The surface this binder covers on the bacterial regulatory protein RecX is mostly helical. It mixes leucines and alanines with acidic and basic side chains, and it extends onto a proline-containing loop.

The target sequence is: MDDLRFSEAFAQYLVDNNVIGAEDALQALDEQRRRTPPIGRLALKGGLLNMKQVFAILAEQPETGLRFGEQAIFMGYLERPAMEALLDEQRRQRPGLGEILAEMGVVKKGALQKSRREFVRGMEAALV

The starting design, a 64-residue minibinder, is: MSIYKRSTKKYEIKNAVKDSENRYVVYAVDKKTGKLYRAIVPAFTDEETIKANLDKLEFEEIAQ

Folding the sequences together gives this model.
């Protein structure tokens, strides 16, 4: 389950439990995506791709419809383990939905952390 | 903020935002149920085309 899917499910949980309003949930989800660094930027910073390779990937994506990392693998510029490491780094640098909601001032941090623990326990119970 | 608050027949839409894959992502709420939805717009679609075609977006429920 990727980090964005978790955030989306958590946002719905918070709305369902009247912890936040739908408009605030939509705004926080928007902000989370806006703040998520592209993996092409992370790959440049880490020396895994150079600018020529990034331009080539971006130029070919419209033809293939592949996401950036998969396009990089398809063109032979990146190996799958390195792409997975970039996705992990992107996840680490993505702000949490709770962090954004707290910054917006729409809910107390303590209530958010309690709701998150309850949400996670509910998800784990559904898996058993 | 790229798209300002809009309403379709089924959805209330707050905004569309470019994500880390340079695609517009549109979050919406179903006006009747309060369920949240997401539509991912194909890459290189401009904002005006999105605004003109909000009712044609393929929304998926975000919590399944």
């Amino acid at each position: 389950m990727d980090d964005l899917r978790f955030s989306e499910a958590f946002a719905q949980y918070l709305v369902d439990n009247n912890v936040i309003g739908a408009e605030d949930a939509l705004q926080a989800l928007d902000e989370q995506r806006r703040r998520t660094p592209p993996i092409g930027r992370l790959a440049l910073k880490g020396g895994l791709l150079n600018m020529k390779q990034v331009f080539a990937i971006l130029a070919e994506q419209p033809e293939t419809g592949l996401r950036f990392g998969e396009q990089a693998i398809f063109m032979g510029y990146l190996e799958r383990p390195a792409m997975e490491a970039l996705l992990d780094e992107q996840r680490r640098q993505r702000p949490g939905l709770g962090e954004i909601l707290a910054e917006m001032g729409v809910v107390k941090k303590g209530a958010l952390q309690k709701s998150r623990r309850e949400f996670v326990r509910g998800m784990e119970a559904a898996l058993v | 903020m790229s798209i300002y608050k809009r309403s379709t027949k089924k959805y209330e839409i707050k905004n569309a935002v470019k994500d880390s894959e340079n695609r517009y992502v549109v979050y919406a709420v179903d006006k009747k149920t309060g369920k949240l939805y997401r539509a991912i717009v194909p890459a290189f679609t401009d904002e005006e085309t999105i605004k003109a075609n909000l009712d044609k977006l393929e929304f998926e429920e975000i919590a399944q």

The binder lays three strands and nearby loops across this surface, meeting nonpolar target residues such as Leu26 and Leu29 and charged ones such as Glu8, Asp16, Asp30 and Arg33. Every mutation is in the binder, and each candidate is compared with the parent sequence, meaning the best design so far. All structures and binding changes here are computed predictions, not measurements.

## Candidate 1: Lys14 and Asn15

Does predicted binding survive Lys14His/Asn15Ser intact? Yes, and it improves. On the first strand, Lys14 rests against the target's Leu26. His14 keeps that contact, adds the target's Gln27 and hydrogen bonds to its backbone, while Ser15 only grazes the target's Asp30. A compact polar ring may suit this helix, but the mutations arrive together, so neither gets sole credit. Both are carried forward.

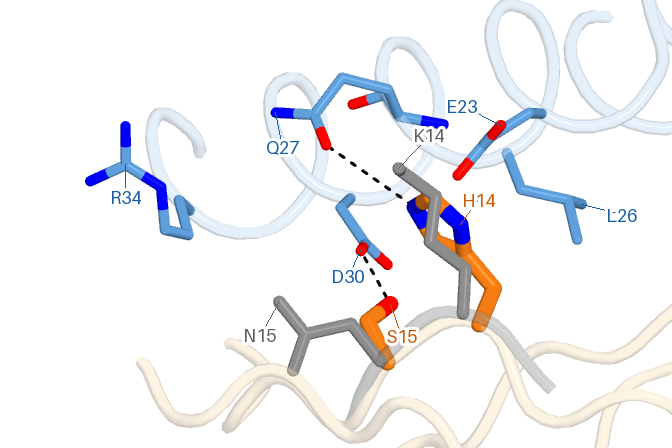
Lys14His/Asn15Ser near the target's Leu26, Gln27 and Asp30, with old side chains gray, new ones orange and target residues blue. Each close-up shows one of several predicted models, with close polar atoms joined by dashes; some don't hold up in repeat predictions, and the text doesn't count them.

## Candidate 2: Val17 and Val29

Which better describes the Val17Glu/Val29Asn variant: a stronger binder than the parent sequence, or a weaker one? A far weaker one, by prediction. Val17, on the first strand, lies against the target's Asp30, Arg33 and Arg34. Glutamate gains a salt bridge to Arg34 and a backbone hydrogen bond to Arg33, but the binder's Asp19 and Tyr27 lose their bonds to Arg33, perhaps a poor exchange. Position 29 touches the target's Ala22 either way, though its new polarity could also contribute.

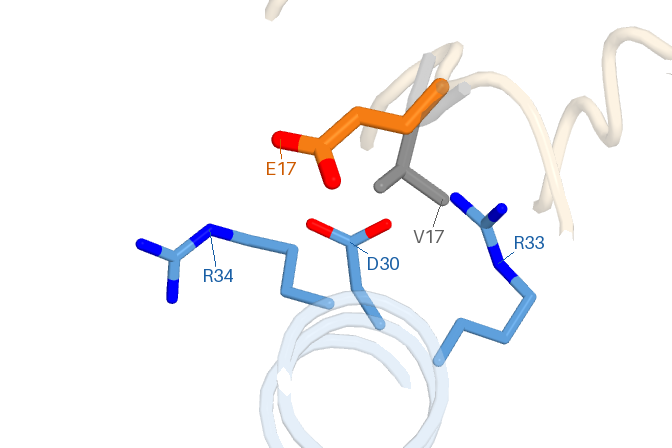
Val17Glu with the target's Asp30, Arg33 and Arg34.

## Candidate 3: Arg38

Is predicted binding preserved in the Arg38Val variant? No, it's greatly reduced. From the third strand, arginine packs against the target's Glu8 and forms a salt bridge with it. Valine makes no lasting contact. The bridge seems worth more than any relief from repulsion by the target's nearby Arg33.

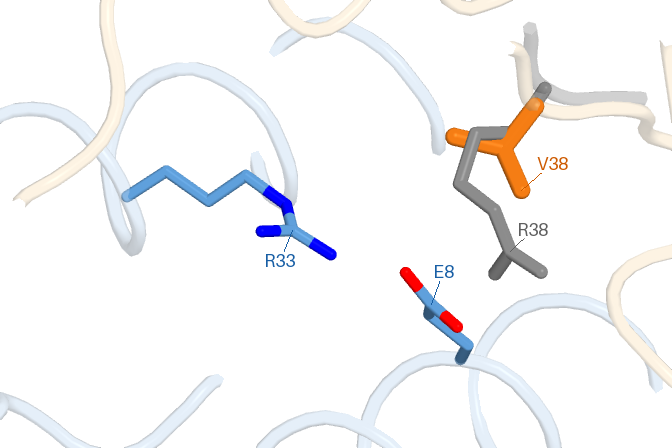
Arg38Val with the target's Glu8 and Arg33.

## Candidate 4: Lys35

Is Lys35Leu an upgrade over the parent sequence? No, it's a large predicted downgrade. This third-strand lysine pairs with the target's Asp16, which uncharged leucine cannot do. The variant cannot be placed reliably on the target, so blaming the missing salt bridge is an inference.

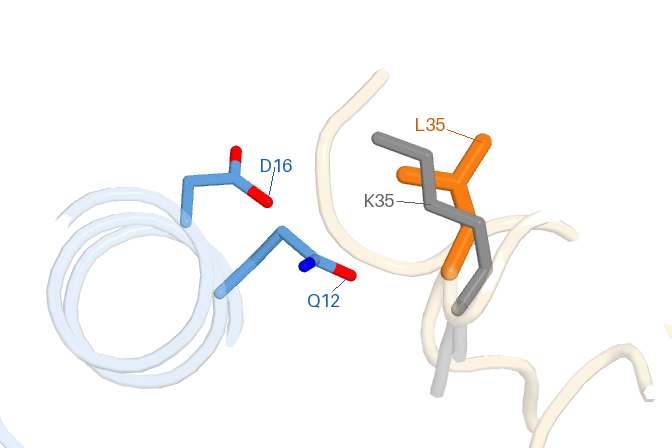
Lys35Leu with the target's Gln12 and Asp16.

## Candidate 5: Ile62

Does the Ile62Val variant lose affinity? No, predicted affinity is about the same. Both side chains touch the target's Glu8 from a loop near the binder's end, suggesting that isoleucine's extra carbon adds little. The parent sequence keeps isoleucine.

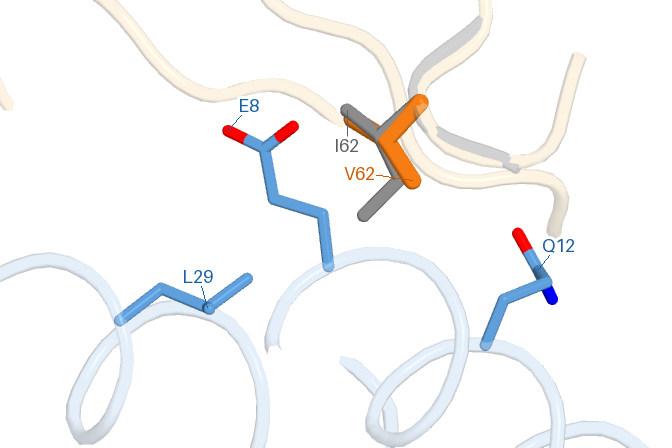
Ile62Val with the target's Glu8, Gln12 and Leu29.

## Candidate 6: Tyr27 and Leu36

Suppose someone swaps in Tyr27Leu/Leu36Phe. Would that be an upgrade? No, a steep downgrade in modelled binding. Tyr27, on the second strand, covers the target's Leu26, Leu29, Asp30 and Arg33 and hydrogen bonds to Glu8 and Arg33. Leu36, on the third, nestles among the target's Ala11, Gln12, Ala22 and Leu26. Leucine lacks tyrosine's hydroxyl and phenylalanine may be too bulky, but the variant's placement is too uncertain to confirm either idea.

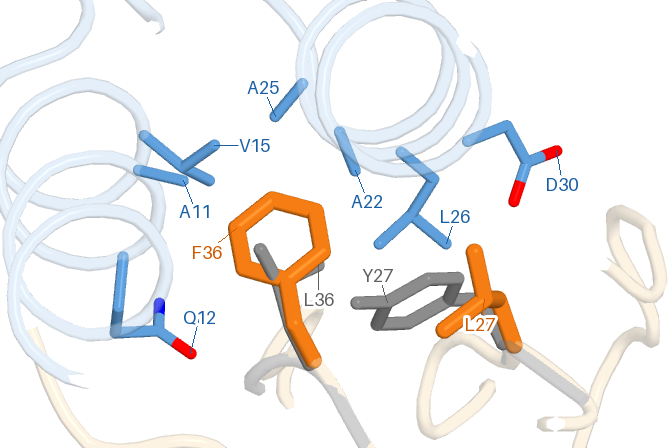
Tyr27Leu/Leu36Phe laid onto the earlier design's pose, near the target's Ala11, Gln12, Leu26 and Asp30.

## Candidate 7: Ser20 and Tyr27

Does binding survive Ser20Pro/Tyr27Ile intact? No, it is predicted to weaken sharply. Proline removes the loop serine that hydrogen bonds to the target's Gln90, and isoleucine removes the tyrosine's ring and hydroxyl. No dependable complex emerges. Both replacements of Tyr27 fare badly, although each has a companion mutation.

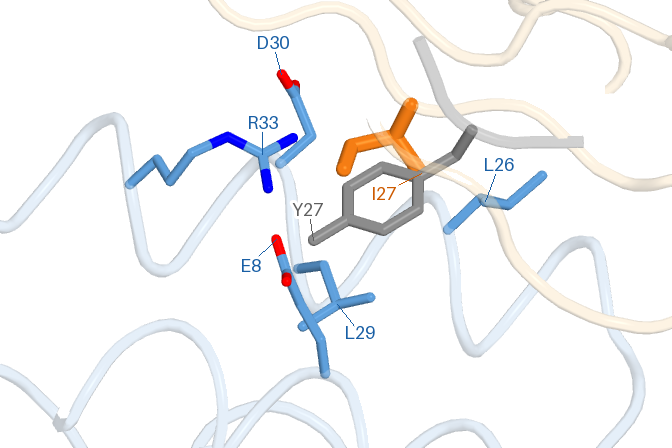
Tyr27Ile with the target's Glu8, Leu26, Leu29 and Arg33.

## Candidate 8: Gly34

Is the Gly34Leu variant a stronger binder than the parent sequence, or a weaker one? A much weaker one, as computed. This third-strand glycine just brushes the target's Gln12 and Val15, and leucine gains a backbone hydrogen bond to Gln12. The contacts don't explain the loss; possibly the fold needs glycine's backbone freedom.

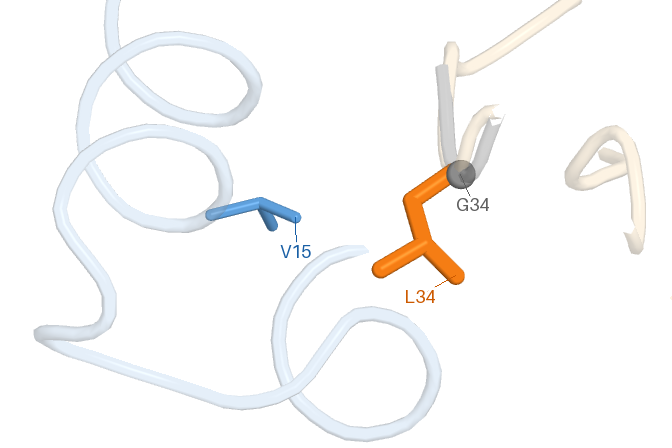
Gly34Leu with the target's Val15.

## Candidate 9: Ser20 and Glu21

Is binding preserved in the Ser20Ile/Glu21Ala variant? No, the prediction falls a long way. In the parent sequence, Ser20 bonds to the target's Gln90, while Glu21 leans on the target's Arg67 and bonds to the backbone of Phe68. Nonpolar side chains probably leave this loop unanchored, though the variant's position is unresolved.

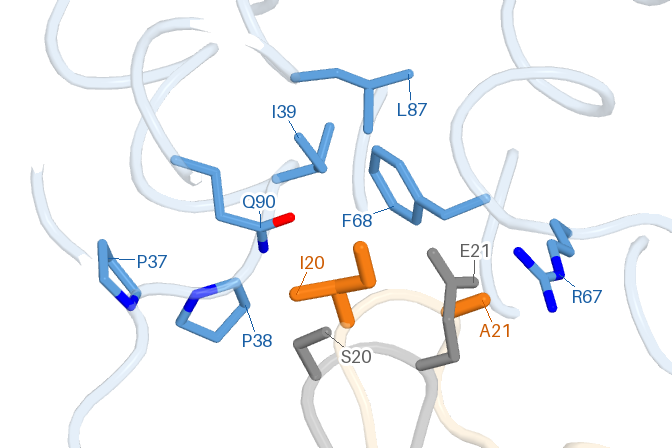
Ser20Ile/Glu21Ala with the target's Pro38, Arg67, Phe68 and Gln90.

## Candidate 10: Asn22

Is Asn22Tyr an upgrade for binding? No, it's a predicted downgrade. The second-strand asparagine scarcely reaches the target's Leu58. Tyrosine meets the target's Pro38, Leu58 and Phe68 and hydrogen bonds to the backbone of Gly40. These gains leave the result unexplained: more contact need not mean a better design.

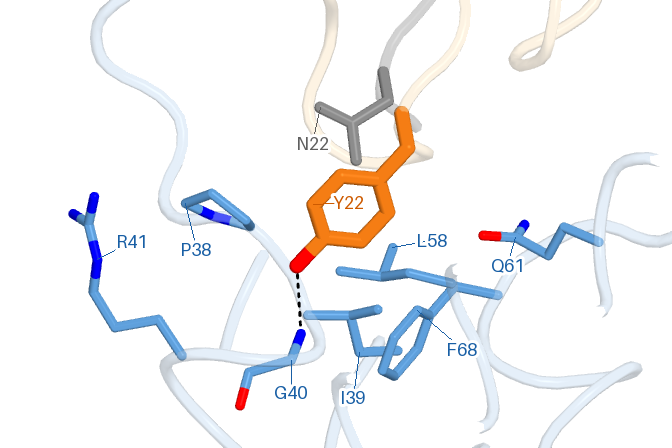
Asn22Tyr with the target's Pro38, Gly40, Leu58 and Phe68.

## Candidate 11: Ala28

Does the Ala28Asn variant lose affinity? Yes, a large loss is predicted. Either second-strand residue only skims the target's Leu26. Elsewhere, among other shifts, the binder's Lys35 loses its salt bridge to the target's Asp16, and Leu36 leaves the target's Ala22. The larger, polar side chain may disturb how the neighboring strand sits.

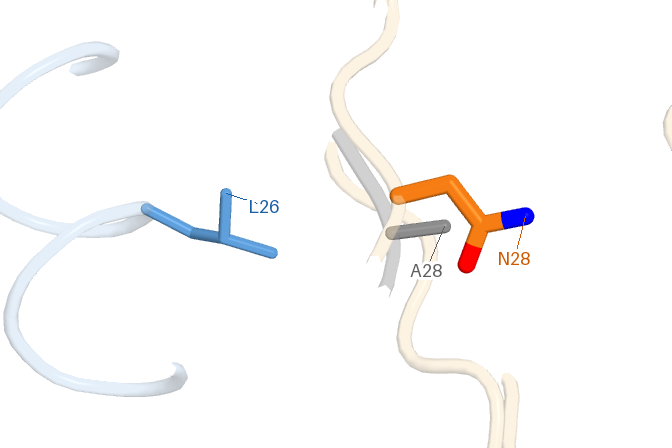
Ala28Asn with the target's Leu26.

## Candidate 12: Ile62

Suppose someone swaps in Ile62Met. Would that be an upgrade? Yes, a predicted upgrade. Isoleucine packs against only the target's Glu8, whereas methionine also reaches Leu26 and Leu29. Its longer, flexible, nonpolar chain seems to repay the loss of the hydrogen bond from the binder's Tyr27 to Glu8. Met62 joins the parent sequence.

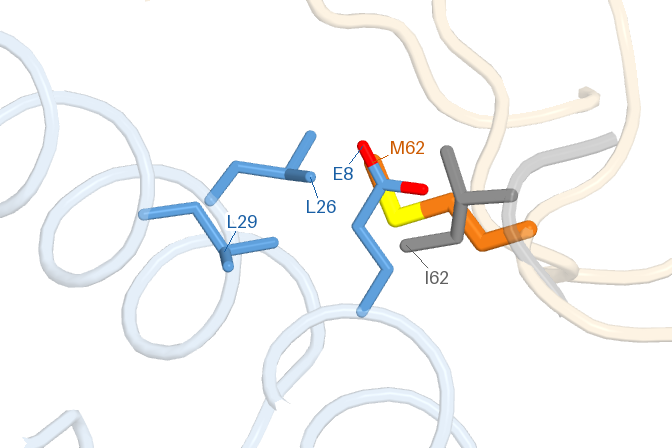
Ile62Met with the target's Glu8, Leu26 and Leu29.

## Candidate 13: Glu61

Does modelled binding survive Glu61Ser intact? Yes, and it improves. Neither loop residue holds a contact with the target, and the binder's Ser20 and Arg38 lose some packing, so the contacts don't account for the gain. An effect on the loop carrying Met62 is one possibility. Ser61 is carried forward.

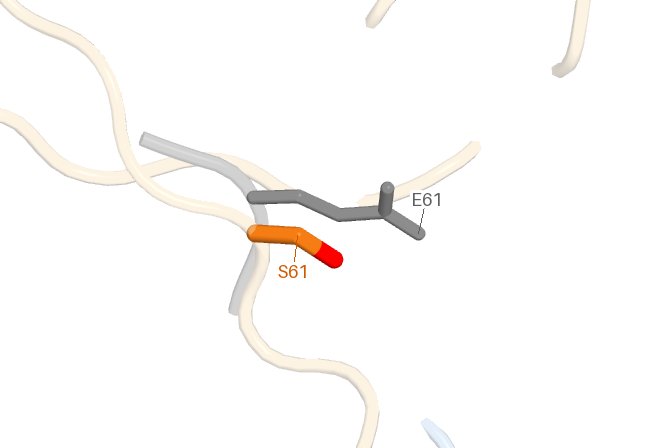
Glu61Ser, with no target residue close enough to be drawn.

## Candidate 14: Phe44 and Met62

Which better describes Phe44His/Met62Asn: stronger than the parent sequence, or weaker? Weaker, by prediction. At loop position 44, histidine keeps contact with the target's Pro62 but gives up Gln61. Asn62 stays against the target's Glu8 and gains a backbone hydrogen bond with Ala9, but leaves Leu26 and Leu29. New polar bonds apparently fail to cover the packing lost across the two sites.

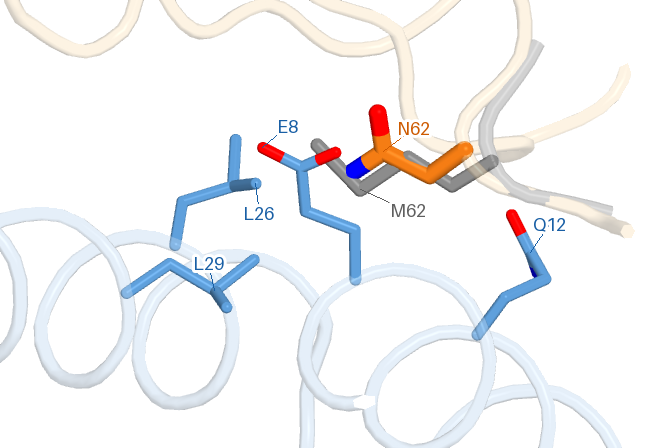
Met62Asn with the target's Glu8, Leu26 and Leu29.

## Candidate 15: Met62

Is predicted binding preserved in the Met62His variant? No, it's sharply reduced. Histidine still touches the target's Glu8 but misses Leu26 and Leu29. As a lone mutation, this is clearer evidence that those leucines favor a flexible, nonpolar partner.

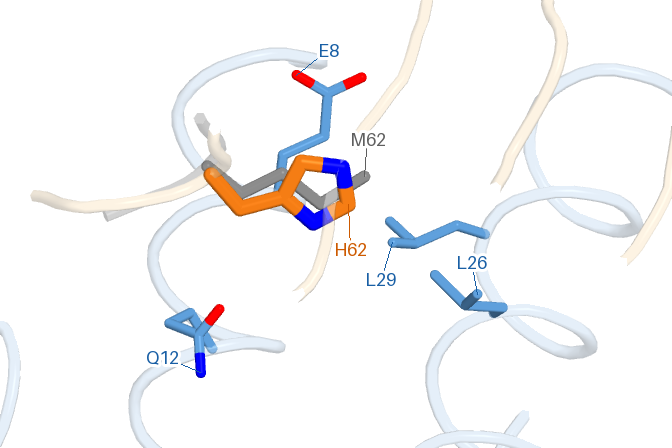
Met62His with the target's Glu8, Leu26 and Leu29.

## Candidate 16: His14 and Val25

Is His14Leu/Val25Ile an upgrade over the parent sequence? No, it's a computed downgrade. His14 now spans the target's Glu23, Leu26 and Gln27, and leucine drops Gln27. On the second strand, valine and isoleucine both lie against the target's Arg33. The lost contact is a plausible cause, though added bulk at position 25 may matter too.

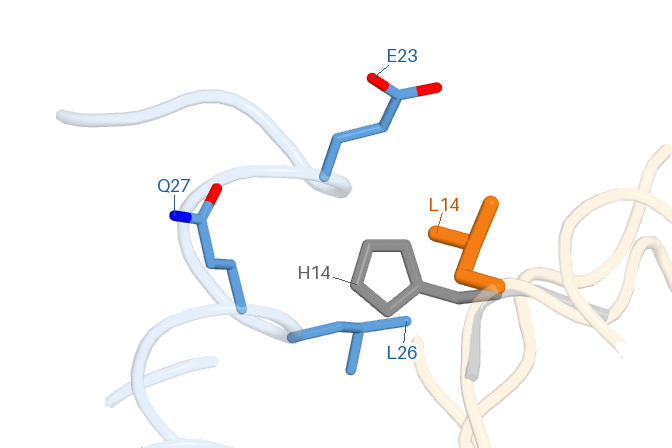
His14Leu with the target's Glu23, Leu26 and Gln27.

## Candidate 17: Ser15 and Ser20

Does the Ser15Thr/Ser20Asp variant lose affinity? Yes, predicted affinity drops. The serines now hydrogen bond to the target's Asp30 and Gln90, respectively. Their replacements keep those bonds and add packing against Asp30 and Pro38, but the binder's His14 slips off the target's Gln27. Larger side chains may shift the fit, though the contacts give no clear cause.

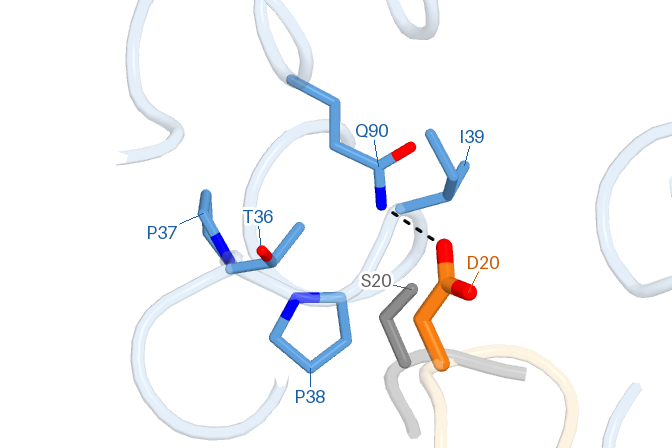
Ser20Asp with the target's Thr36, Pro38 and Gln90.

## Candidate 18: Val17 and Arg38

Suppose someone swaps in Val17Leu/Arg38Phe. Would that be an upgrade? No, a large predicted downgrade. Leu17 retains the target's Asp30 and Arg34 but loses Arg33. Phe38 touches the target's Glu8 but cannot replace arginine's salt bridge. That echoes Arg38Val, although either mutation could contribute here.

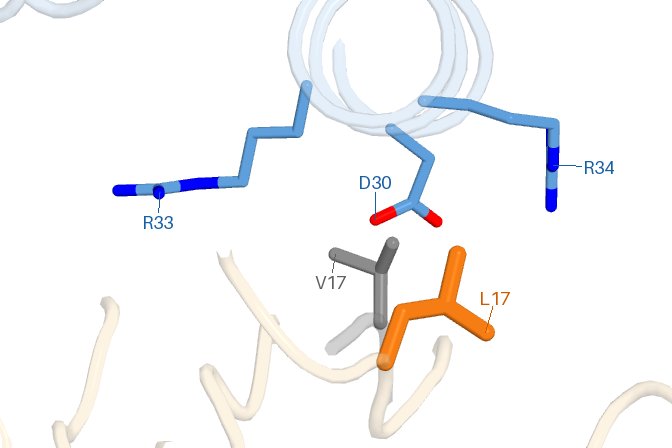
Val17Leu with the target's Asp30, Arg33 and Arg34.

## Candidate 19: Val17 and Met62

Does binding survive Val17Arg/Met62Arg intact? No, it is expected to weaken greatly. With no trustworthy placement for the variant, we can only reason from the old contacts. One positive charge would sit beside the target's Arg33 and Arg34, and the other where methionine covers the target's Leu26 and Leu29. Both look like poor matches.

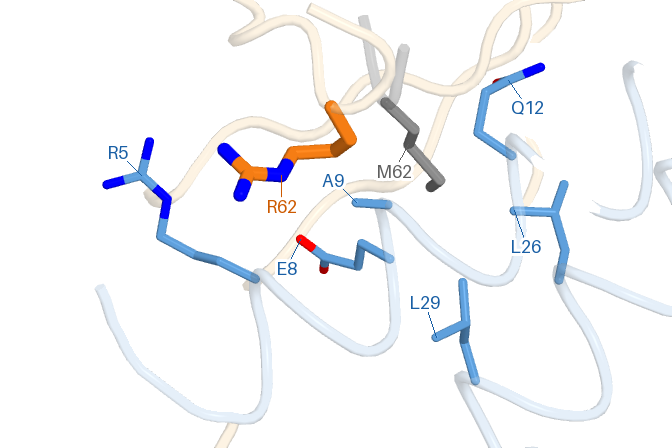
Met62Arg with the target's Arg5, Glu8, Leu26 and Leu29.

## What this target wants

The best design is candidate 13, which carries Lys14His/Asn15Ser/Glu61Ser/Ile62Met. It is predicted to bind far better than the starting design, and its interface is modelled with confidence.

Its sequence is: MSIYKRSTKKYEIHSAVKDSENRYVVYAVDKKTGKLYRAIVPAFTDEETIKANLDKLEFESMAQ

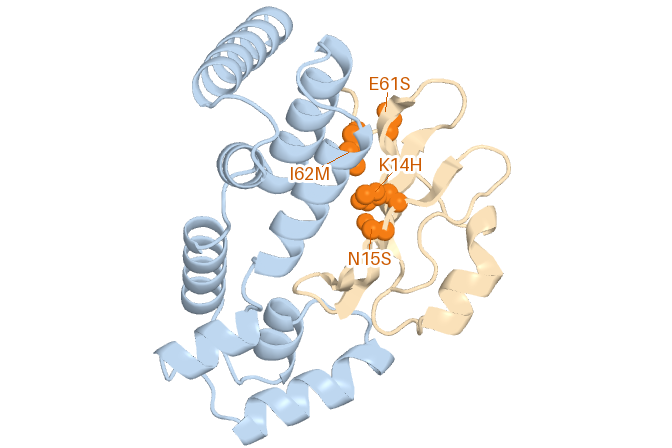
The whole final complex, with the target pale blue, the binder pale orange and side chains that differ from the start as orange spheres.

The predictions favor covering the target's nonpolar patch around Leu26 and Leu29 with the binder's Tyr27, Leu36 and Met62. The evidence is clearest at position 62, where a long, flexible, nonpolar side chain beats both branched isoleucine and polar histidine. Beside the patch, His14 and Ser15 are favored as a pair.

Around that center, they favor positive side chains at binder positions 35 and 38, facing the target's Asp16 and Glu8. The target's Arg33 is held by the binder's compact Val17 and Val25, acidic Asp19 and Tyr27. In the loops, the polar Ser20 and Glu21 bond to the target's Gln90 and Phe68, and Phe44 meets the target's Pro62, though none of these is tested alone. Serine is preferred to glutamate at binder position 61, despite making no steady contact.

The predictions discourage removing the salt bridges, putting polar or charged groups at binder position 62, and enlarging the binder's Asn22, Ala28 or Gly34 in the ways tried. Charge or extra bulk at position 17 also fares poorly, always alongside another mutation. An added contact is best judged by what happens to the rest of the interface.